User: I have a target and a two-helix minibinder to improve against it.
Target, HU domain-containing protein from Bacteroidales: MKYKVVRRKNPQTPQAQGKYYANAVNAGKFTVKDFANEIAGRSSLTRGDIENVLNNFLDELPTFLKLGLSVKLGEFGTVRLSLSSKGANTAAEFKSDFIKGVKVIFTPSVDLKEGLKDITFEEAK
Starting binder: SKREKLREAFRQARKKMPRISKRLKALLKAMEDDDDDDGDESGLSKKEIDRQLKSLLTEFGTTFGQVLTAAFSFLQ

In silico complex, binder last:
């Protein structure tokens, strides 16, 4: 994995020089179409069949999430929604229009985390 | 083999996903159309709808997870 070195200042000590950290360099984007092309080129599956299956999953995933359900994706992890809202002083004063947004949260499985332990890092130049 | 596991995972997904989608739509309609205090006209109680929905969720997640696992293993 490639990274770049960036400087960050501590906002609690703005007069300090800050410290240097690594940011991931995005190597690109891999779409459903790119994924289907790669699998079809190496297998007997057609691109159309692969895209249809993947798009069916992507089309149904929001329906399950909107119900407040956590979707366990086998050995990869779990997908769920998280809410952000403004505060109310008491529970009785809270109203649904205080909800500012919805976030999709992915929690990796132990197996996925173990699969990432052998990652090597290389500075982008 | 990784190719055979991939083919089987996609075969199962092609078979199961239309049925999952159809059953999900039926359950969502039952949730909208029920008389809150009377489930006998819909044939399903709120408790039974919840059980079937959780079963569909498990089937959906397992089916999709098997596709992802097989695909990533195949591409490595």
């Amino acid at each position: 994995m490639k990274y770049k070195v960036v400087r960050r200042k501590n906002p609690q000590t703005p007069q300090a020089q800050g410290k240097y950290y690594a940011n991931a360099v995005n190597a690109g984007k891999f779409t459903v179409k790119d994924f289907a092309n790669e699998i079809a080129g190496r297998s007997s599956l057609t691109r159309g069949d692969i895209e249809n299956v993947l798009n069916n999953f992507l089309d149904e995933l929001p329906t399950f999430l909107k119900l407040g359900l956590s979707v366990k994706l086998g050995e990869f992890g779990t997908v769920r929604l998280s809410l952000s809202s403004k505060g109310a002083n008491t529970a009785a004063e809270f109203k649904s229009d205080f909800i500012k947004g919805v976030k999709v949260i992915f929690t990796p499985s132990v197996d996925l985390k173990e699969g990432l332990k052998d990652i090597t890092f290389e500075e982008a130049k | 083999s990784k190719r055979e596991k991939l083919r089987e995972a996609f075969r199962q997904a092609r078979k199961k996903m239309p049925r999952i989608s159809k059953r999900l739509k039926a359950l969502l309609k039952a949730m909208e159309d029920d008389d809150d205090d009377d489930g006998d006209e819909s044939g399903l109680s709120k408790k039974e709808i919840d059980r079937q929905l959780k079963s569909l969720l498990t089937e959906f997640g397992t089916t999709f997870g098997q596709v992802l696992t097989a695909a990533f293993s195949f591409l490595q």
What does the site look like?

Advisor: It is mostly a greasy surface with polar edges. Target helix residues V53, F57, L61 and F64 form its middle, with V71, L73 and F76 on neighboring strands. Around them sit a loop (S43, S44, L45) and charged or polar residues such as R42, D49, N56 and E60. Both binder helices lie against this surface. Every pose and every verdict on binding here comes from a computer model; nothing is measured. Each edit is tried on the incumbent, the best design so far.

User: Trial 1 is L68M, on helix 2. What does it do?

Advisor: It is expected neither to help nor to hurt, so the incumbent stays. L68 rests on target F76, while M68 leans on target F35 instead. Elsewhere, the binder's M17 loses its contact with target E60. Swapping one nonpolar side chain for another probably keeps the balance.

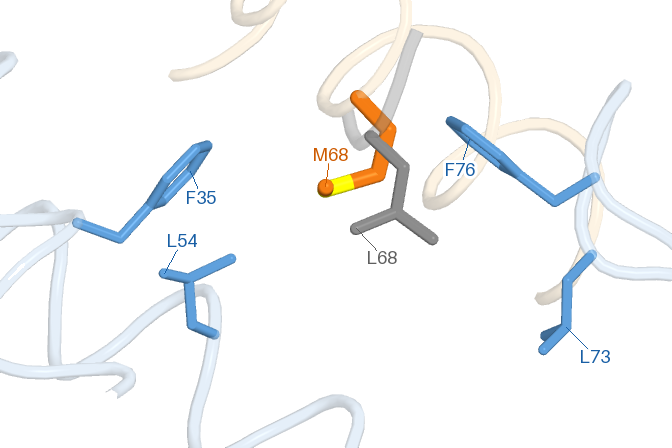
L68M, with the old side chain in gray, the new one in orange and target residues F35, L54, L73 and F76 in blue. These views use one predicted model apiece and draw its polar contacts as dashes; only those that persist from model to model count as bonds in the text.

User: Trial 2 is F60M, also on helix 2. How does methionine compare there?

Advisor: The edit is expected to hurt, and F60 is kept. F60 sits among target F57, E60, L61, F64 and V71, whereas M60 can't be placed with confidence. Losing the aromatic ring beside the target's two phenylalanines is a likely reason.

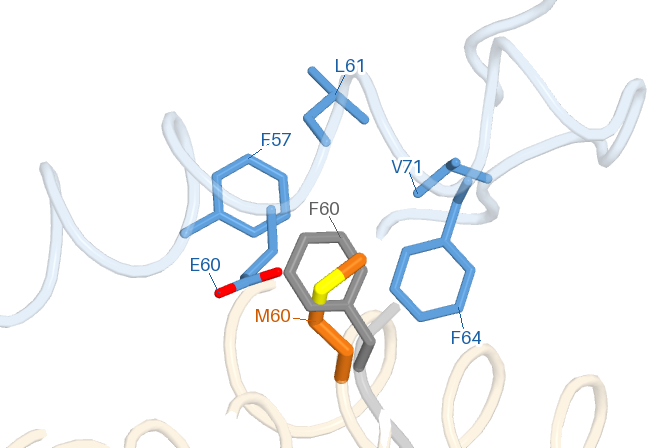
F60M beside target residues F57, E60, L61, F64 and V71.

User: Trial 3 is F72R, near the end of helix 2. What does a charge do there?

Advisor: This one, too, is expected to hurt, so the incumbent is unchanged. F72 stacks its bulk against target F76; the model finds no reliable position for R72. A charged side chain is probably a poor substitute for a ring against that phenylalanine.

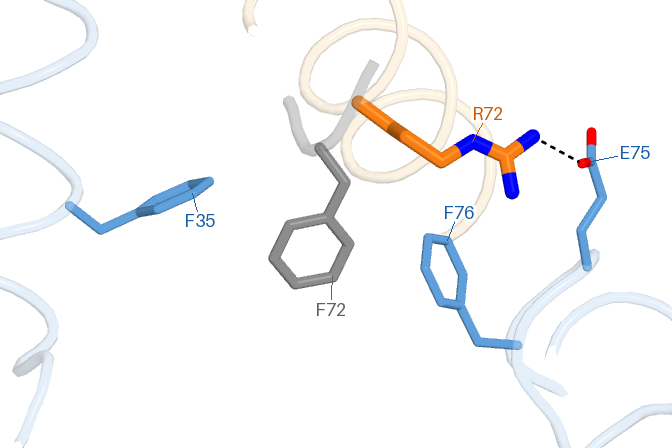
F72R near target residues F35, E75 and F76.

User: Trial 4 is D37G, in the loop between the helices. Does it matter?

Advisor: No difference is expected, and D37 stays. Neither the aspartate nor the glycine has a steady contact with the target, which fits the flat result.

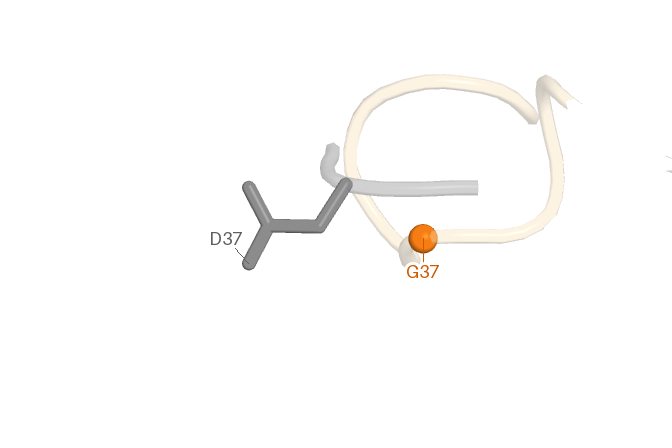
D37G in the binder's loop, with no target residue close enough to be drawn.

User: Trial 5 is F74N, close to the end of helix 2. What changes?

Advisor: F74N is expected to hurt, so F74 remains. The phenylalanine's side chain lies against target R42 and S43, and its backbone hydrogen-bonds to R42. With N74, no dependable pose emerges. Asparagine is smaller and polar, so it probably can't replace the lost packing.

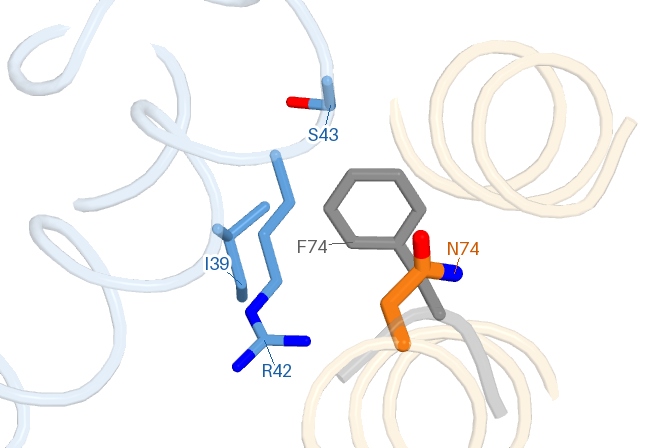
F74N near target residues I39, R42 and S43.

User: Trial 6 is R14T, on helix 1. What happens at that position?

Advisor: Binding is expected to be about the same, and the incumbent holds. R14 forms a salt bridge with target D49; T14 merely grazes target V53. Meanwhile the binder's L24 gains a contact with target E60 and M17 loses one. The contacts don't show why losing the salt bridge costs so little.

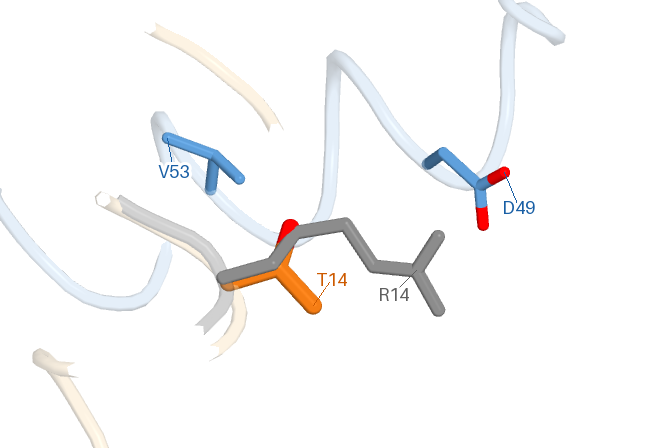
R14T near target residues D49 and V53.

User: Trial 7 is L24F, further along helix 1. Does a larger side chain suit the spot?

Advisor: Apparently not: the edit is expected to hurt, and L24 stays. Yet F24 keeps the leucine's contacts with target T63 and F64 and adds L67, while the binder's R7 gains a hydrogen bond to target S44. The contacts alone don't explain the loss; the ring may simply be too bulky here.

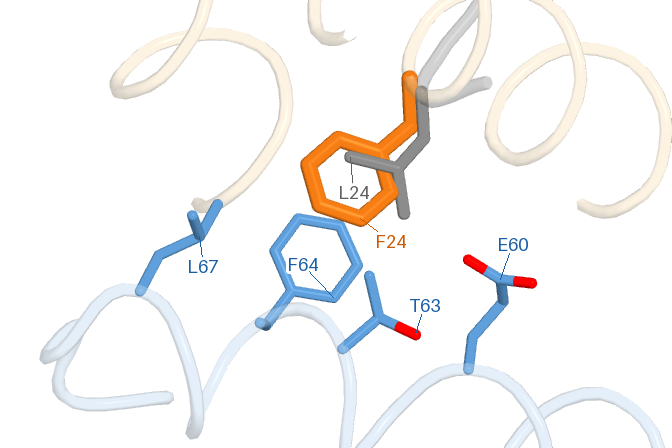
L24F among target residues E60, T63, F64 and L67.

User: Trial 8 is F10K, near the start of helix 1. How does lysine fare?

Advisor: It is expected to hurt badly, so F10 is retained. F10 is packed against target L45, I50 and V53, and K10 has no trustworthy placement. Putting a positive charge where a ring met three nonpolar side chains is the likely problem.

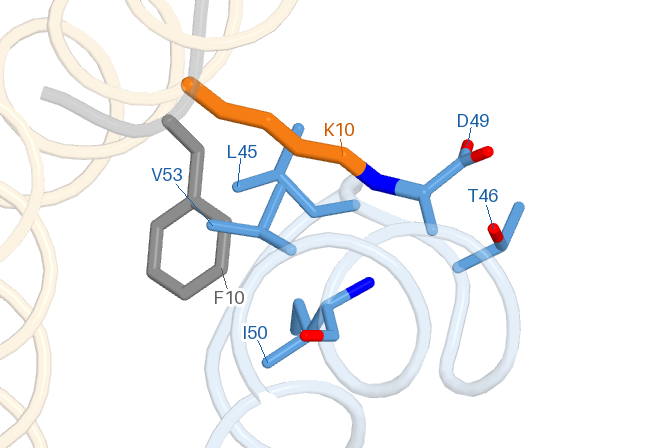
F10K near target residues L45, T46, D49, I50 and V53.

User: Trial 9 is L6D, one turn earlier on helix 1. What is the effect?

Advisor: L6D is expected to hurt, and the incumbent stands. L6 covers target L45, but D6 isn't confidently positioned. An acidic group is probably a bad match for that leucine.

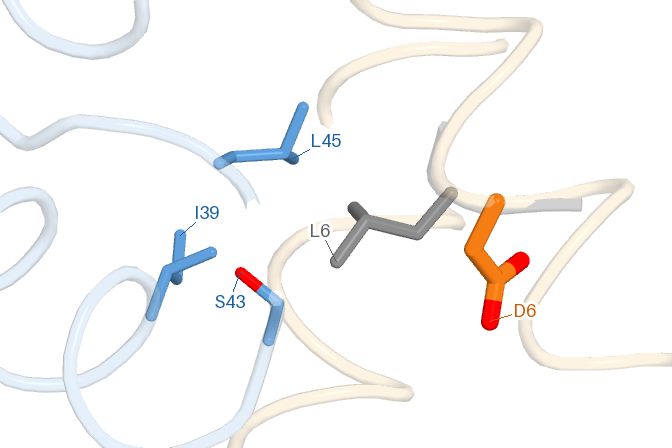
L6D near target residues I39, S43 and L45.

User: Trial 10 is L56F, on helix 2. Does the ring find anything?

Advisor: It does, but the edit is still expected to hurt, so L56 is kept. L56 only brushes target F64, while F56 packs against it properly. In exchange, the binder's M17 lets go of target E60 and its F64 lets go of target L73. The added bulk may disturb these neighbors.

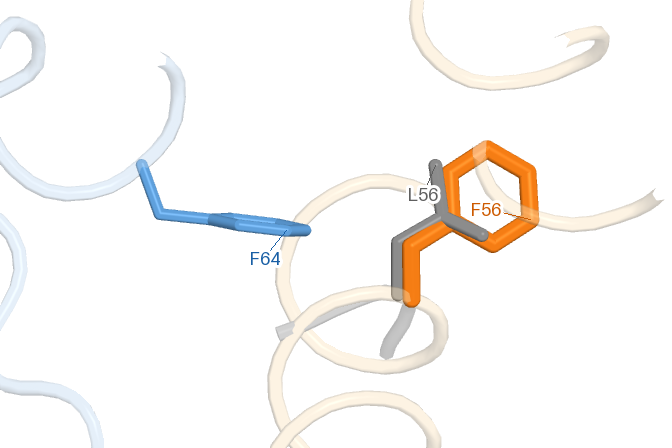
L56F beside target residue F64.

User: Trial 11 is T69L, on helix 2. What does leucine do there?

Advisor: Essentially nothing is expected to change, and T69 stays. The threonine skims target F76; L69 skims E75 and F76 without settling on either. That slight gain in contact is probably too small to count.

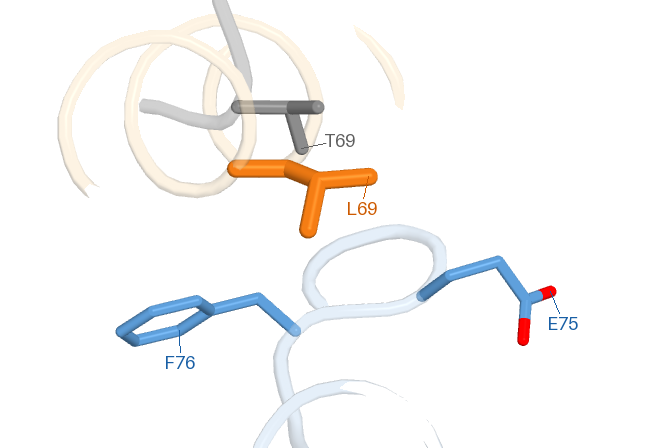
T69L near target residues E75 and F76.

User: Trial 12 is L24E, back on helix 1. How does an acid do at that position?

Advisor: A large loss is expected, so L24 remains. The leucine packs on target T63 and F64, and E24 has no pose the model is sure of. A negative charge likely sits poorly against F64's greasy ring.

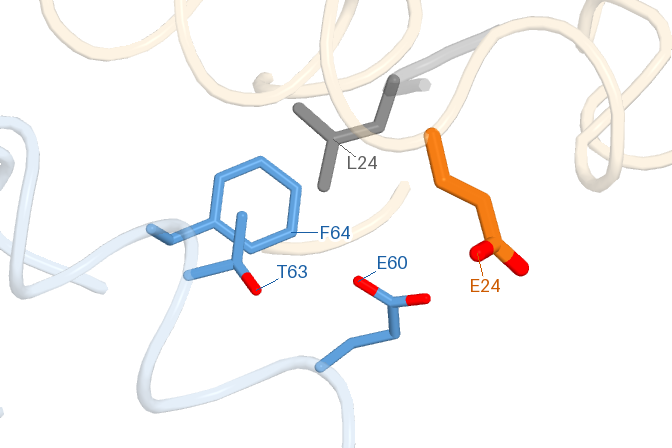
L24E laid onto the earlier design's pose, with target residues E60, T63 and F64.

User: Trial 13 is T69M, at the position where leucine was tried. What does methionine do?

Advisor: T69M is expected to help, and it becomes part of the incumbent. Where T69 and L69 only graze the target, M69 packs firmly on E75 and F76. The binder's R7 also gains a hydrogen bond to target S44, and F72 reaches target L112. Methionine's longer, flexible side chain probably makes the difference.

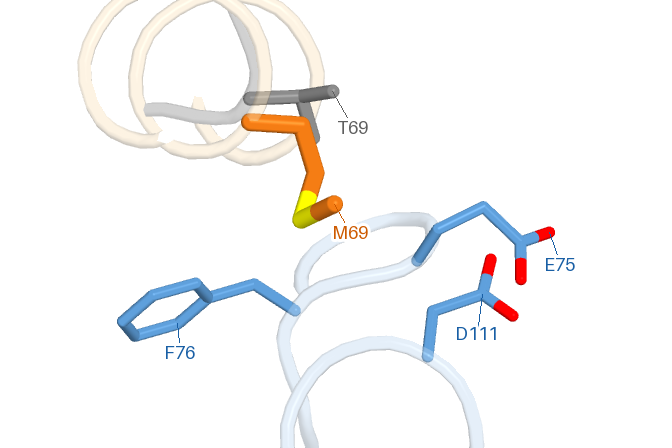
T69M near target residues E75, F76 and D111.

User: With M69 carried forward, trial 14 is V67A, on helix 2. What does trimming that side chain do?

Advisor: It is expected to hurt, so V67 stays. V67 packs on target F57, but A67 has no steady contact. The binder's A13 and T63 lose F57 as well, and its F64 swaps target L73 for L54. New contacts from S21 to target E60 and from L75's backbone to target R42 don't make up for this. Alanine is probably too small to fill the space.

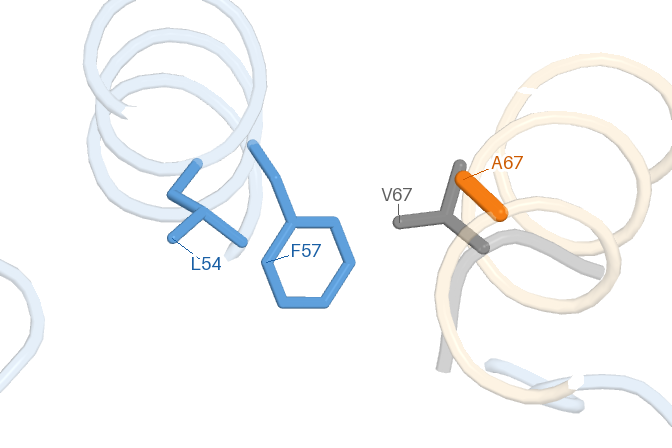
V67A near target residues L54 and F57.

User: Trial 15 is F64Y, on helix 2, which adds a hydroxyl to the ring. What follows?

Advisor: The model expects this to help, and Y64 joins M69 in the incumbent. F64 packs on target F57 and L73; Y64 keeps F57, trades L73 for V53, and hydrogen-bonds to target N56. L6, R14 and M17 gain contacts with target I39, D49 and N52, though A13, M17 and T63 give up F57. Tyrosine likely suits the spot by keeping the ring while offering a polar group to N56.

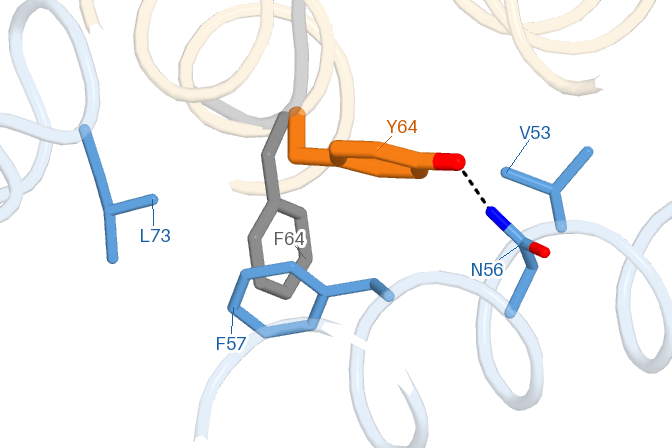
F64Y near target residues V53, N56, F57 and L73.

User: Trial 16 is L53Q, at the start of helix 2's contacts. Does polarity matter there?

Advisor: Little change is expected either way, so L53 is kept. L53 packs on target L67 and L69, and Q53 holds only L69. The binder's L24 picks up target E60 and M31 picks up L67, which may offset the loss.

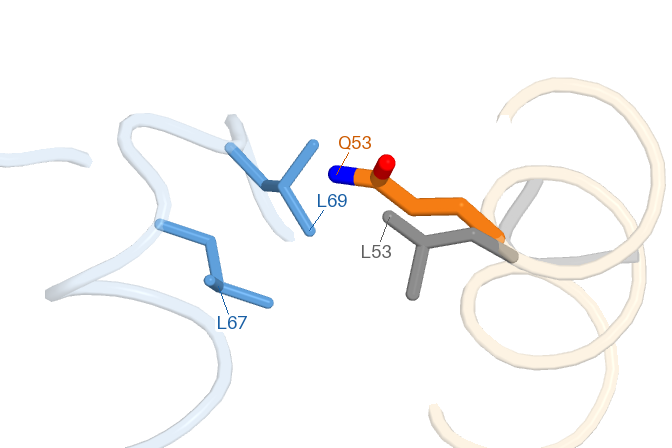
L53Q near target residues L67 and L69.

User: Trial 17 is R7E, on helix 1, which reverses a charge. What happens?

Advisor: R7E is expected to help, and E7 is carried forward. R7 just touches target S44 and L45. E7 packs on S43 and L45 and hydrogen-bonds to S44 through both that residue's side chain and its backbone. R3, F10 and L24 gain target S43, L54 and E60, while L6 loses L45. A shorter, acidic side chain probably fits this serine-rich loop better.

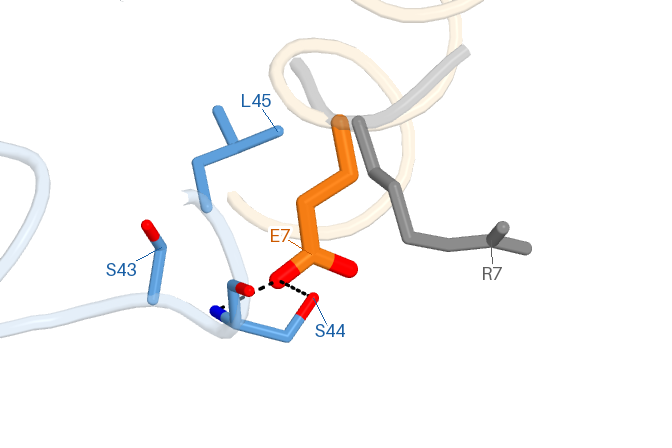
R7E near target residues S43, S44 and L45.

User: Where does that leave the design?

Advisor: The overall best is the starting binder with T69M+F64Y+R7E, and it is predicted to bind far better than the start. Whether it really binds is unknown.
Final binder: SKREKLEEAFRQARKKMPRISKRLKALLKAMEDDDDDDGDESGLSKKEIDRQLKSLLTEFGTTYGQVLMAAFSFLQ

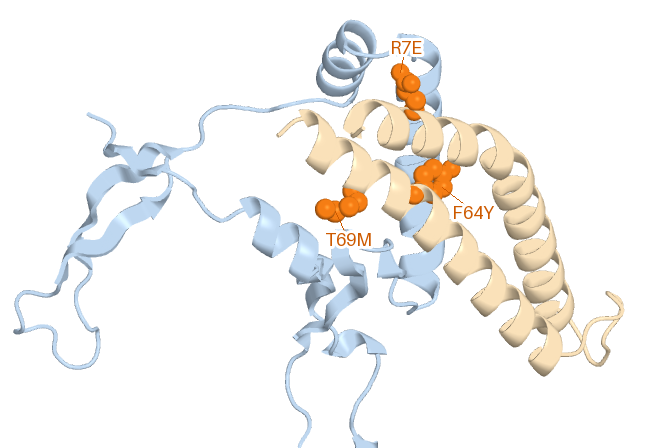
The whole final complex, with the target in pale blue, the binder in pale orange and the changed side chains as orange spheres.

User: So what does this target want from a binder?

Advisor: The predictions favor a nonpolar core with a few well-placed polar contacts at its edge. On helix 1, keep F10 against target L45, I50 and V53, and keep position 6 nonpolar, since aspartate is expected to hurt. Position 24 wants leucine: phenylalanine is expected to hurt, and glutamate to hurt far more.

On helix 2, keep the aromatic rings at 60, 72 and 74, and keep valine rather than alanine at 67. Leucine beats phenylalanine at 56, although the extra contact might suggest otherwise. Position 69 favors methionine, which reaches E75 and F76; leucine gains nothing there.

Polar groups pay off where the target offers a partner: tyrosine at 64 for N56, and glutamate at 7 for the S43-S44 loop. A salt bridge isn't automatically valuable, as R14T shows. Positions 14, 37, 53 and 68 each tolerate the one edit tried, which doesn't mean they tolerate anything.

Above all, avoid placing charge against the greasy center, and don't judge an edit by its count of contacts alone.